# Side-chain swaps in a minibinder against a RelE/ParE family toxin

The target is a type II toxin-antitoxin system RelE/ParE family toxin from unclassified Candidatus Bathyarchaeota.

Target sequence: MNRKYRIEFTPRFRRRFKALSRDVQVRILRKVKLLQDDPYLGKPLRGEWRGIYSLRIGNFRVLYQLKDDCVFLLTVAHRKRIYQRQS

Starting binder sequence: SKKYKKLKKKIIKLIYKHYPEGILYGIEEEVKKILKTEEEYEDALEILKKIKKKYEKKYKKSKGKEKEKYQDLIDLVQIIITVVQIAYEEFLN

Backbone model:
Amino acid sequence: MNRKYRIEFTPRFRRRFKALSRDVQVRILRKVKLLQDDPYLGKPLRGEWRGIYSLRIGNFRVLYQLKDDCVFLLTVAHRKRIYQRQS
Amino acid sequence: SKKYKKLKKKIIKLIYKHYPEGILYGIEEEVKKILKTEEEYEDALEILKKIKKKYEKKYKKSKGKEKEKYQDLIDLVQIIITVVQIAYEEFLN
């Protein structure tokens, strides 16, 4: 592949990524790397989230925005965050 | 050793080159330029983990904008560690 999309890490994504287990971090970056070749791999969101995509990695989702030849990783979220807030 | 210290300098340069913006392709490209042997990959991971610990200590003792800087650096170093790990697995295959 001679041309690839650039993948940019926002500060919010980096902070949430660092908080994940090592195994999950590796799985996320491997799948995020695929966006370099196919930025439409994630599911497009609708409504007020229009223009944002959601990439699933197990119980995690990476939200990203595509602009020109760049993929902006906005955040990564796990549903167990509700449990962490309650405890 | 002189090799280890030279590698450490290159890794520190890599960190600051990508701070505060981290571009996956740019990081991957630099890692593959710097790391050519199994020993270099193993040393790089050790160096990165030590640098992360150093930044964590500075984070705890800092305030305001300095604290935010070290938070961002710690977060970036973690991404670099993961990129090096993936590149190392590819190198061994």

All structures and binding effects here come from computation rather than measurement, so they may be mistaken.

## K49E

What happens when K49, in the binder's third helix, becomes glutamate?

The mutant is expected to be a far stronger binder. The lysine sits near the target's R22, positive against positive, whereas glutamate forms a salt bridge with it. Turning repulsion into attraction probably explains the gain. K49E joins the parent sequence, the best design so far and the basis for the next mutant.

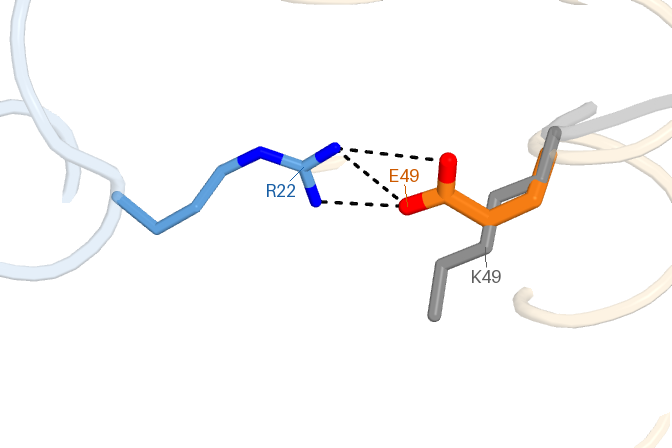
K49E beside target R22, with the old side chain gray, the new one orange and the target blue. Each close-up shows one of several predicted models, with close polar atoms joined by dashes; a bond that most other predictions lack is treated as absent in the text.

## P20D and K52Q

How does the binder fare with aspartate at loop position 20 and glutamine at 52 in helix 3?

It ranks far worse and cannot be placed reliably on the target. In the parent sequence, P20's backbone hydrogen-bonds to target R14, and K52 lies near target R22. Losing proline may loosen the loop, but this pair alone cannot show which swap is responsible.

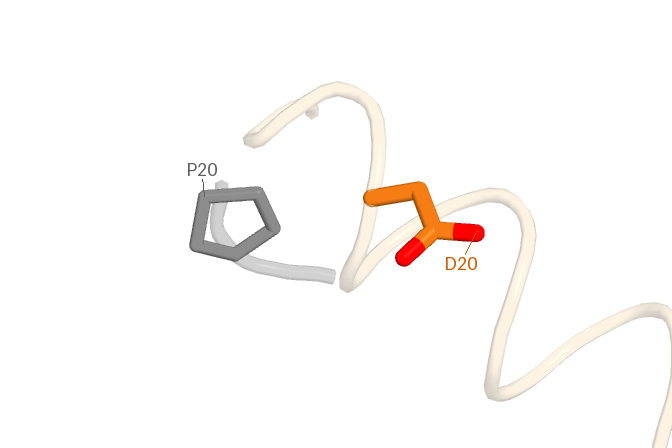
P20D, with the mutant laid onto the parent's pose.

## T82H

What does histidine do in place of T82 in helix 4?

The calculation strongly disfavors it. Threonine nestles among the target's F17, Q25, V26 and L29, while the mutant has no dependable binding arrangement. The ring is probably too bulky for that space.

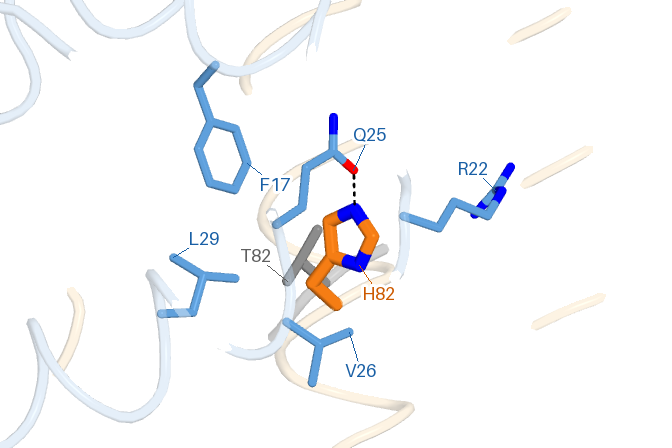
T82H among target F17, R22, Q25, V26 and L29.

## Y25N

How does asparagine compare with tyrosine at position 25 in helix 2?

Asparagine is superior by the score. Tyrosine only grazes target Q36, but asparagine rests against it and hydrogen-bonds to the backbone of target Y5 and I7. The short amide seems well suited to this exposed backbone. Binder G22 and E28 also gain hydrogen bonds to target F9 and Q36, respectively, although binder I23 loses contact with target R6. Y25N is carried forward.

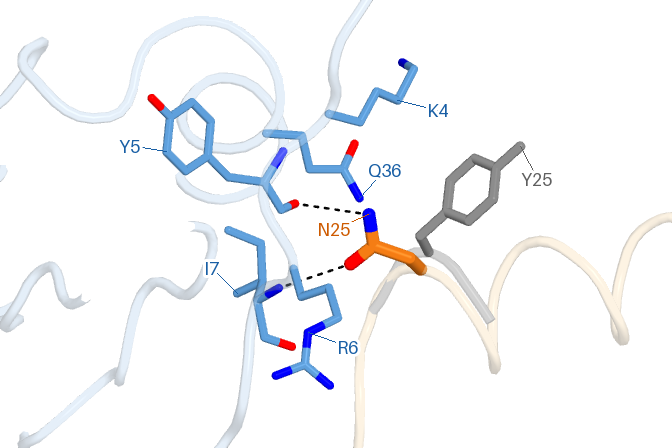
Y25N with target Y5, R6, I7 and Q36.

## E21H

Does replacing the binder's loop residue E21 with histidine change anything?

The ranking stays about the same. The swap removes a negative charge near the target's E8 and leaves histidine just brushing target R14. That repulsion apparently costs little, and the parent sequence keeps E21.

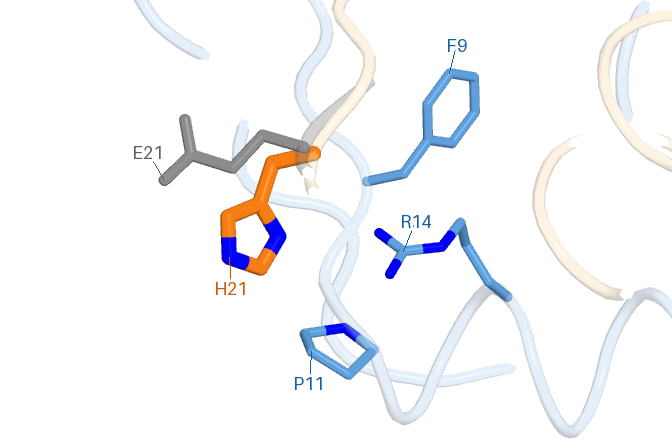
E21H near target F9, P11 and R14.

## G22L

What follows when the neighboring G22 becomes leucine?

A much weaker binder is expected. Leucine keeps glycine's backbone hydrogen bond to target F9 and adds contact with F9 and R14. Other contacts appear too, including a salt bridge from binder D75 to target K18. However, binder P20 loses its hydrogen bond to R14, and binder E28 loses its packing against target K33 and its hydrogen bond to Q36. The large side chain may fit only by displacing its surroundings.

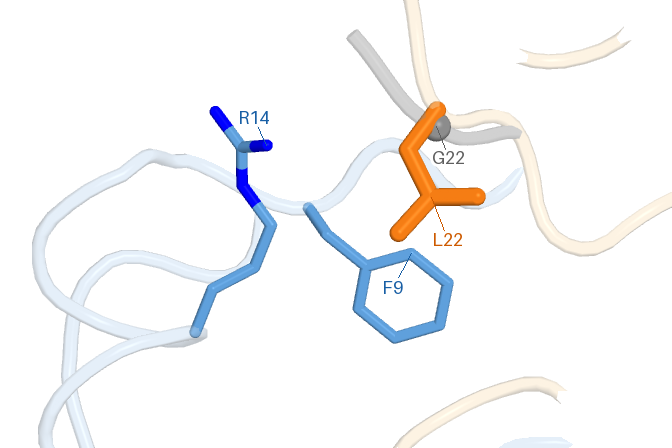
G22L beside target F9 and R14.

## D72K

What is the effect of reversing the charge of D72 in helix 4?

This mutant is far inferior by the score. Aspartate forms a salt bridge with target R15, whereas lysine hardly reaches target R14. Elsewhere, binder E28 loses its hydrogen bond to target Q36. Beyond the lost bridge, a positive charge is probably unwelcome beside two arginines.

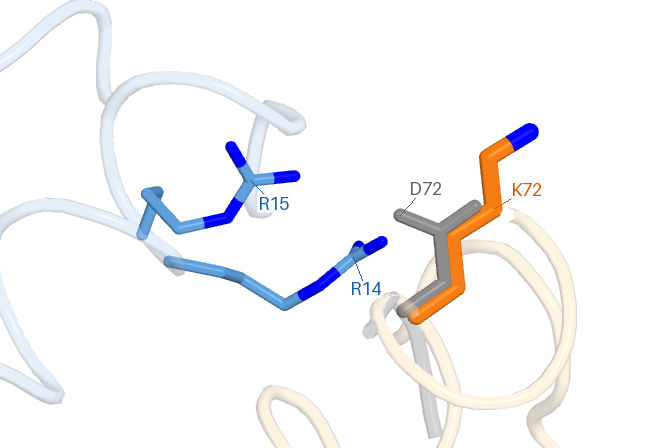
D72K near target R14 and R15.

## P20G and G22A

How does the binder's loop do with glycine at 20 and alanine at 22?

The pair ranks better, and both swaps enter the parent sequence. Alanine preserves the backbone hydrogen bond to target F9 and adds contact with F9 and R14. G20 gives up proline's hydrogen bond to R14, retaining only a glancing contact. A methyl group may fill space that leucine overfills, or glycine may let the loop settle; neither swap can take the credit alone.

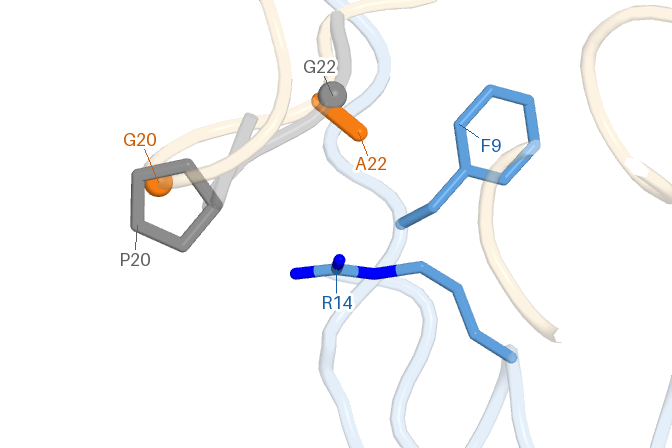
G22A and P20G with target F9 and R14.

## E28K and I79L

What comes of pairing lysine at 28 in helix 2 with leucine at 79 in helix 4?

The combination is heavily disfavored by the calculation, which finds no convincing placement for it. In the parent sequence, E28 makes a salt bridge with target K33 and a hydrogen bond to Q36, while I79 lies against target F9, R14 and F17. Lysine could repel K33, and leucine's different branching could spoil the fit against the aromatic rings. Either or both may matter.

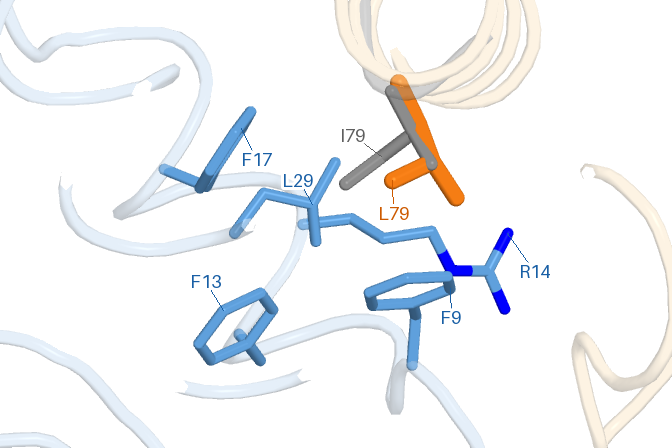
I79L, laid onto the parent's pose, with target F9, F13, R14, F17 and L29.

## Q78E

Where does the binder rank if Q78 in helix 4 becomes glutamate?

It is roughly level with the parent sequence. Both side chains touch target K18 and hydrogen-bond to Q25, and glutamate adds a salt bridge with target R22. Since binder E49 already pairs with that arginine, a second acid may have little to offer. Q78 stays.

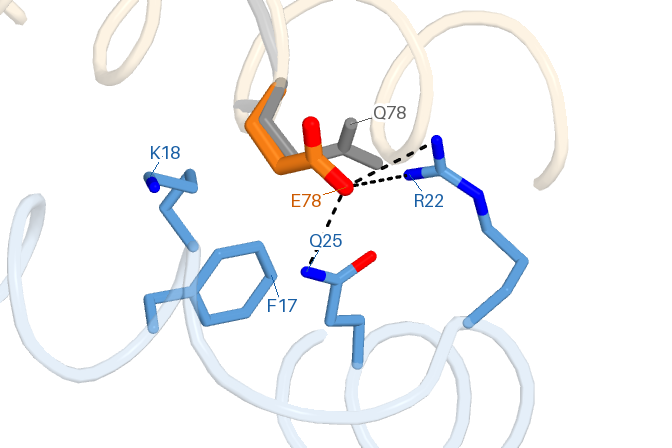
Q78E among target F17, K18, R22 and Q25.

## N25Y and D75E

What if position 25 returns to tyrosine while D75 in helix 4 lengthens to glutamate?

The result ranks far worse. Tyrosine leans on target R6 but lacks asparagine's hydrogen bonds to target Y5, I7 and Q36. Glutamate still contacts target R14 and R15 and reaches K18, yet the salt bridges from binder positions 72 and 75 to R15 disappear. The earlier gain from Y25N suggests that reversing it accounts for at least part of the drop.

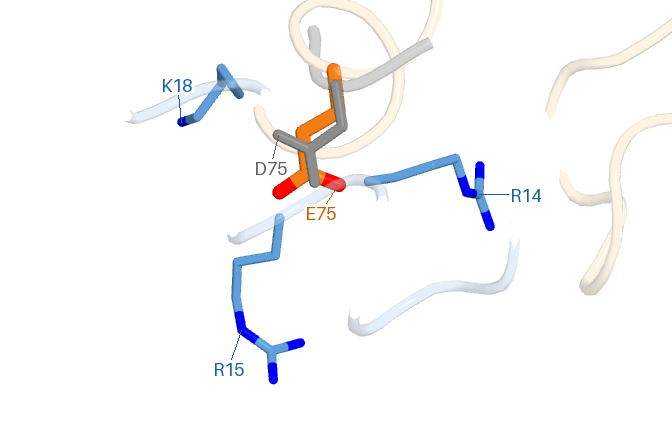
D75E with target R14, R15 and K18.

## D72P and V83F

How does helix 4 respond to proline at 72 and phenylalanine at 83?

This mutant is expected to be a far weaker binder. Proline forfeits aspartate's salt bridge with target R15, and phenylalanine only skims target L29, which valine sits against. Binder N25 also loses its hydrogen bond to target Y5. Proline may distort the helix and the ring may fit poorly, but their effects cannot be separated.

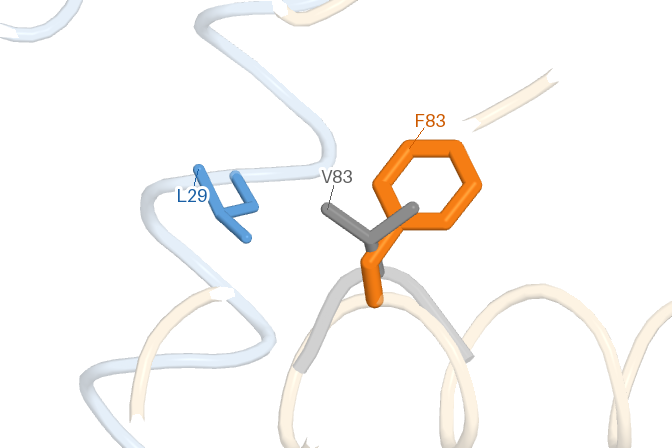
V83F beside target L29.

## E28D and I86H

What results from shortening E28 to aspartate and putting histidine at 86 in helix 4?

By the score, the mutant is greatly inferior, and its position on the target is uncertain. Aspartate may be too short to reach E28's partners, target K33 and Q36. Histidine puts a polar ring where isoleucine lies against target L29 and R30. Both explanations are plausible, and neither is isolated.

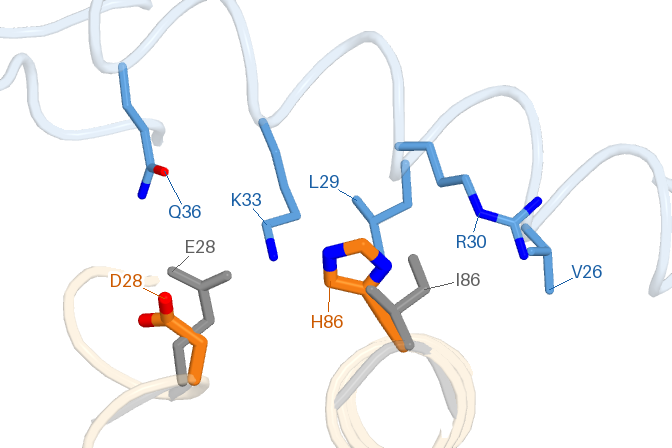
I86H and E28D, laid onto the parent's pose, with target V26, L29, R30, K33 and Q36.

## E56Y

How does tyrosine fare in place of E56 in helix 3?

The calculation has no clear preference. Glutamate makes only marginal contact with target K18, and tyrosine finds no consistent partner. The position seems peripheral, and E56 is retained.

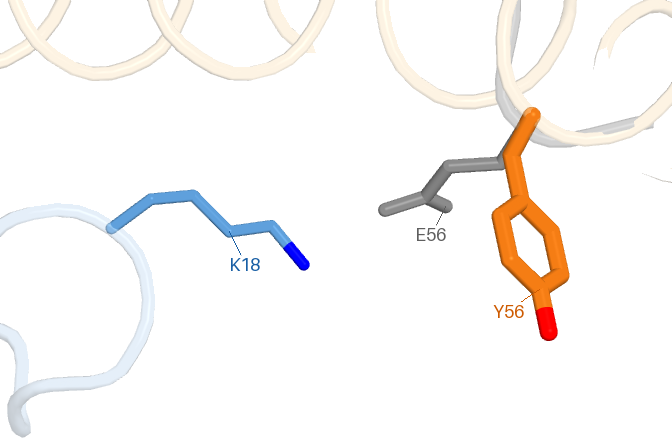
E56Y near target K18.

## K52Q

What does the helix 3 swap K52Q do on its own?

It leaves the ranking essentially unchanged and is not kept. Glutamine removes a positive charge near target R22 and only brushes K18 and R22. At target R15, binder Q71 gains a hydrogen bond while D72 loses its salt bridge. The result points to P20D as the likelier problem in the earlier pair, although the parent sequence has since changed.

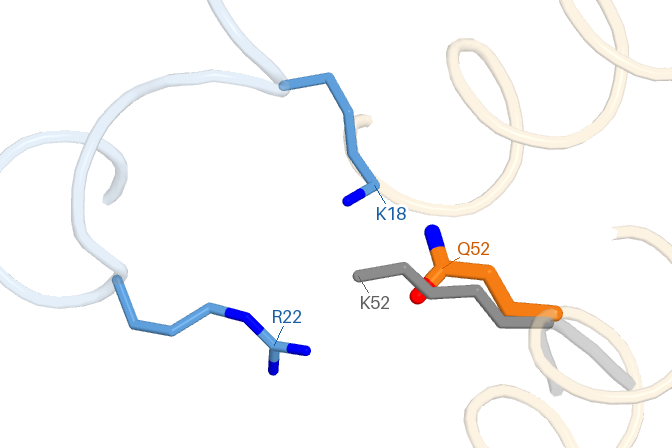
K52Q near target K18 and R22.

## D75E

And how does D75E fare with N25 left in place?

Predicted binding is about the same, so D75 stays. Glutamate again contacts target R14, R15 and K18, and both salt bridges to R15 are again lost. Those bridges therefore seem dispensable here, which implicates N25Y in the earlier pair's large drop.

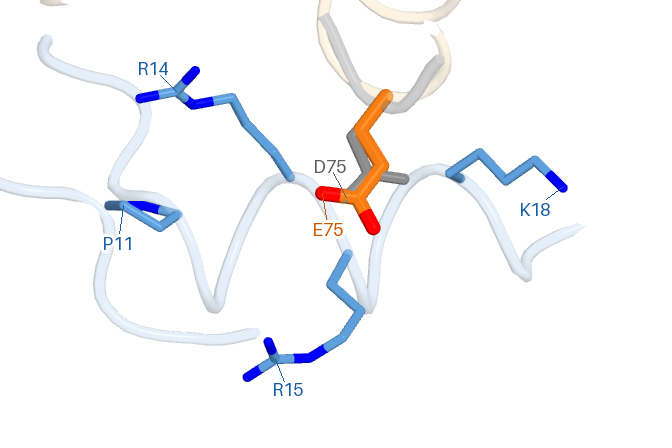
D75E with target P11, R14, R15 and K18.

## The design with P20G, G22A, Y25N and K49E

The best design carries these four swaps. It ranks far better than the start, and its interface is predicted with confidence.

Final binder sequence: SKKYKKLKKKIIKLIYKHYGEAILNGIEEEVKKILKTEEEYEDALEILEKIKKKYEKKYKKSKGKEKEKYQDLIDLVQIIITVVQIAYEEFLN

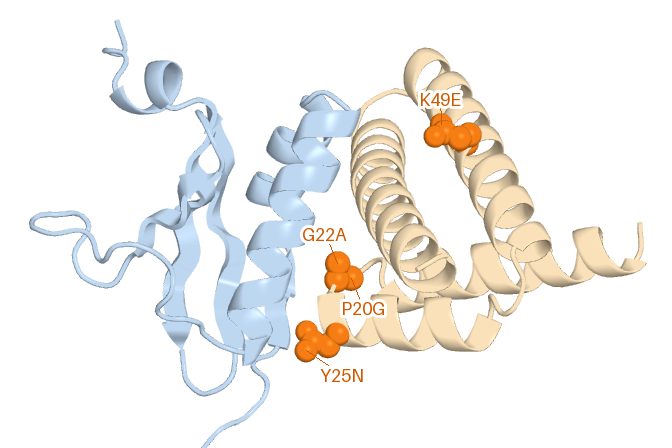
The final complex, with the target pale blue, the binder pale orange and side chains that differ from the start as orange spheres.

## What this target wants from a binder

The predictions favor a binder that hydrogen-bonds along the target's exposed strand. Binder A22 and L24 pair backbone to backbone with target F9 and I7, and a short amide at 25 reaches the backbone of Y5 and I7. Position 22 does best with a small residue, and alanine there is favored together with glycine at 20.

On binder helix 4, the compact, branched side chains of I79, T82, V83 and I86 cover the patch around target F9, F17, V26 and L29. Every mutant altering them ranks far worse, although only T82H is tested alone.

Around that patch, the predictions favor acids facing the target's basic residues, most clearly binder E49 opposite R22. Binder E28 and E90 pair with target K33, E89 with R30, and D72 and D75 with R15, though not every bridge affects the ranking. The calculations argue against lysine at binder positions 49 and 72 and against bulky side chains at 22, 25 and 82, while the single swaps tried at 21, 52, 56, 75 and 78 make little difference.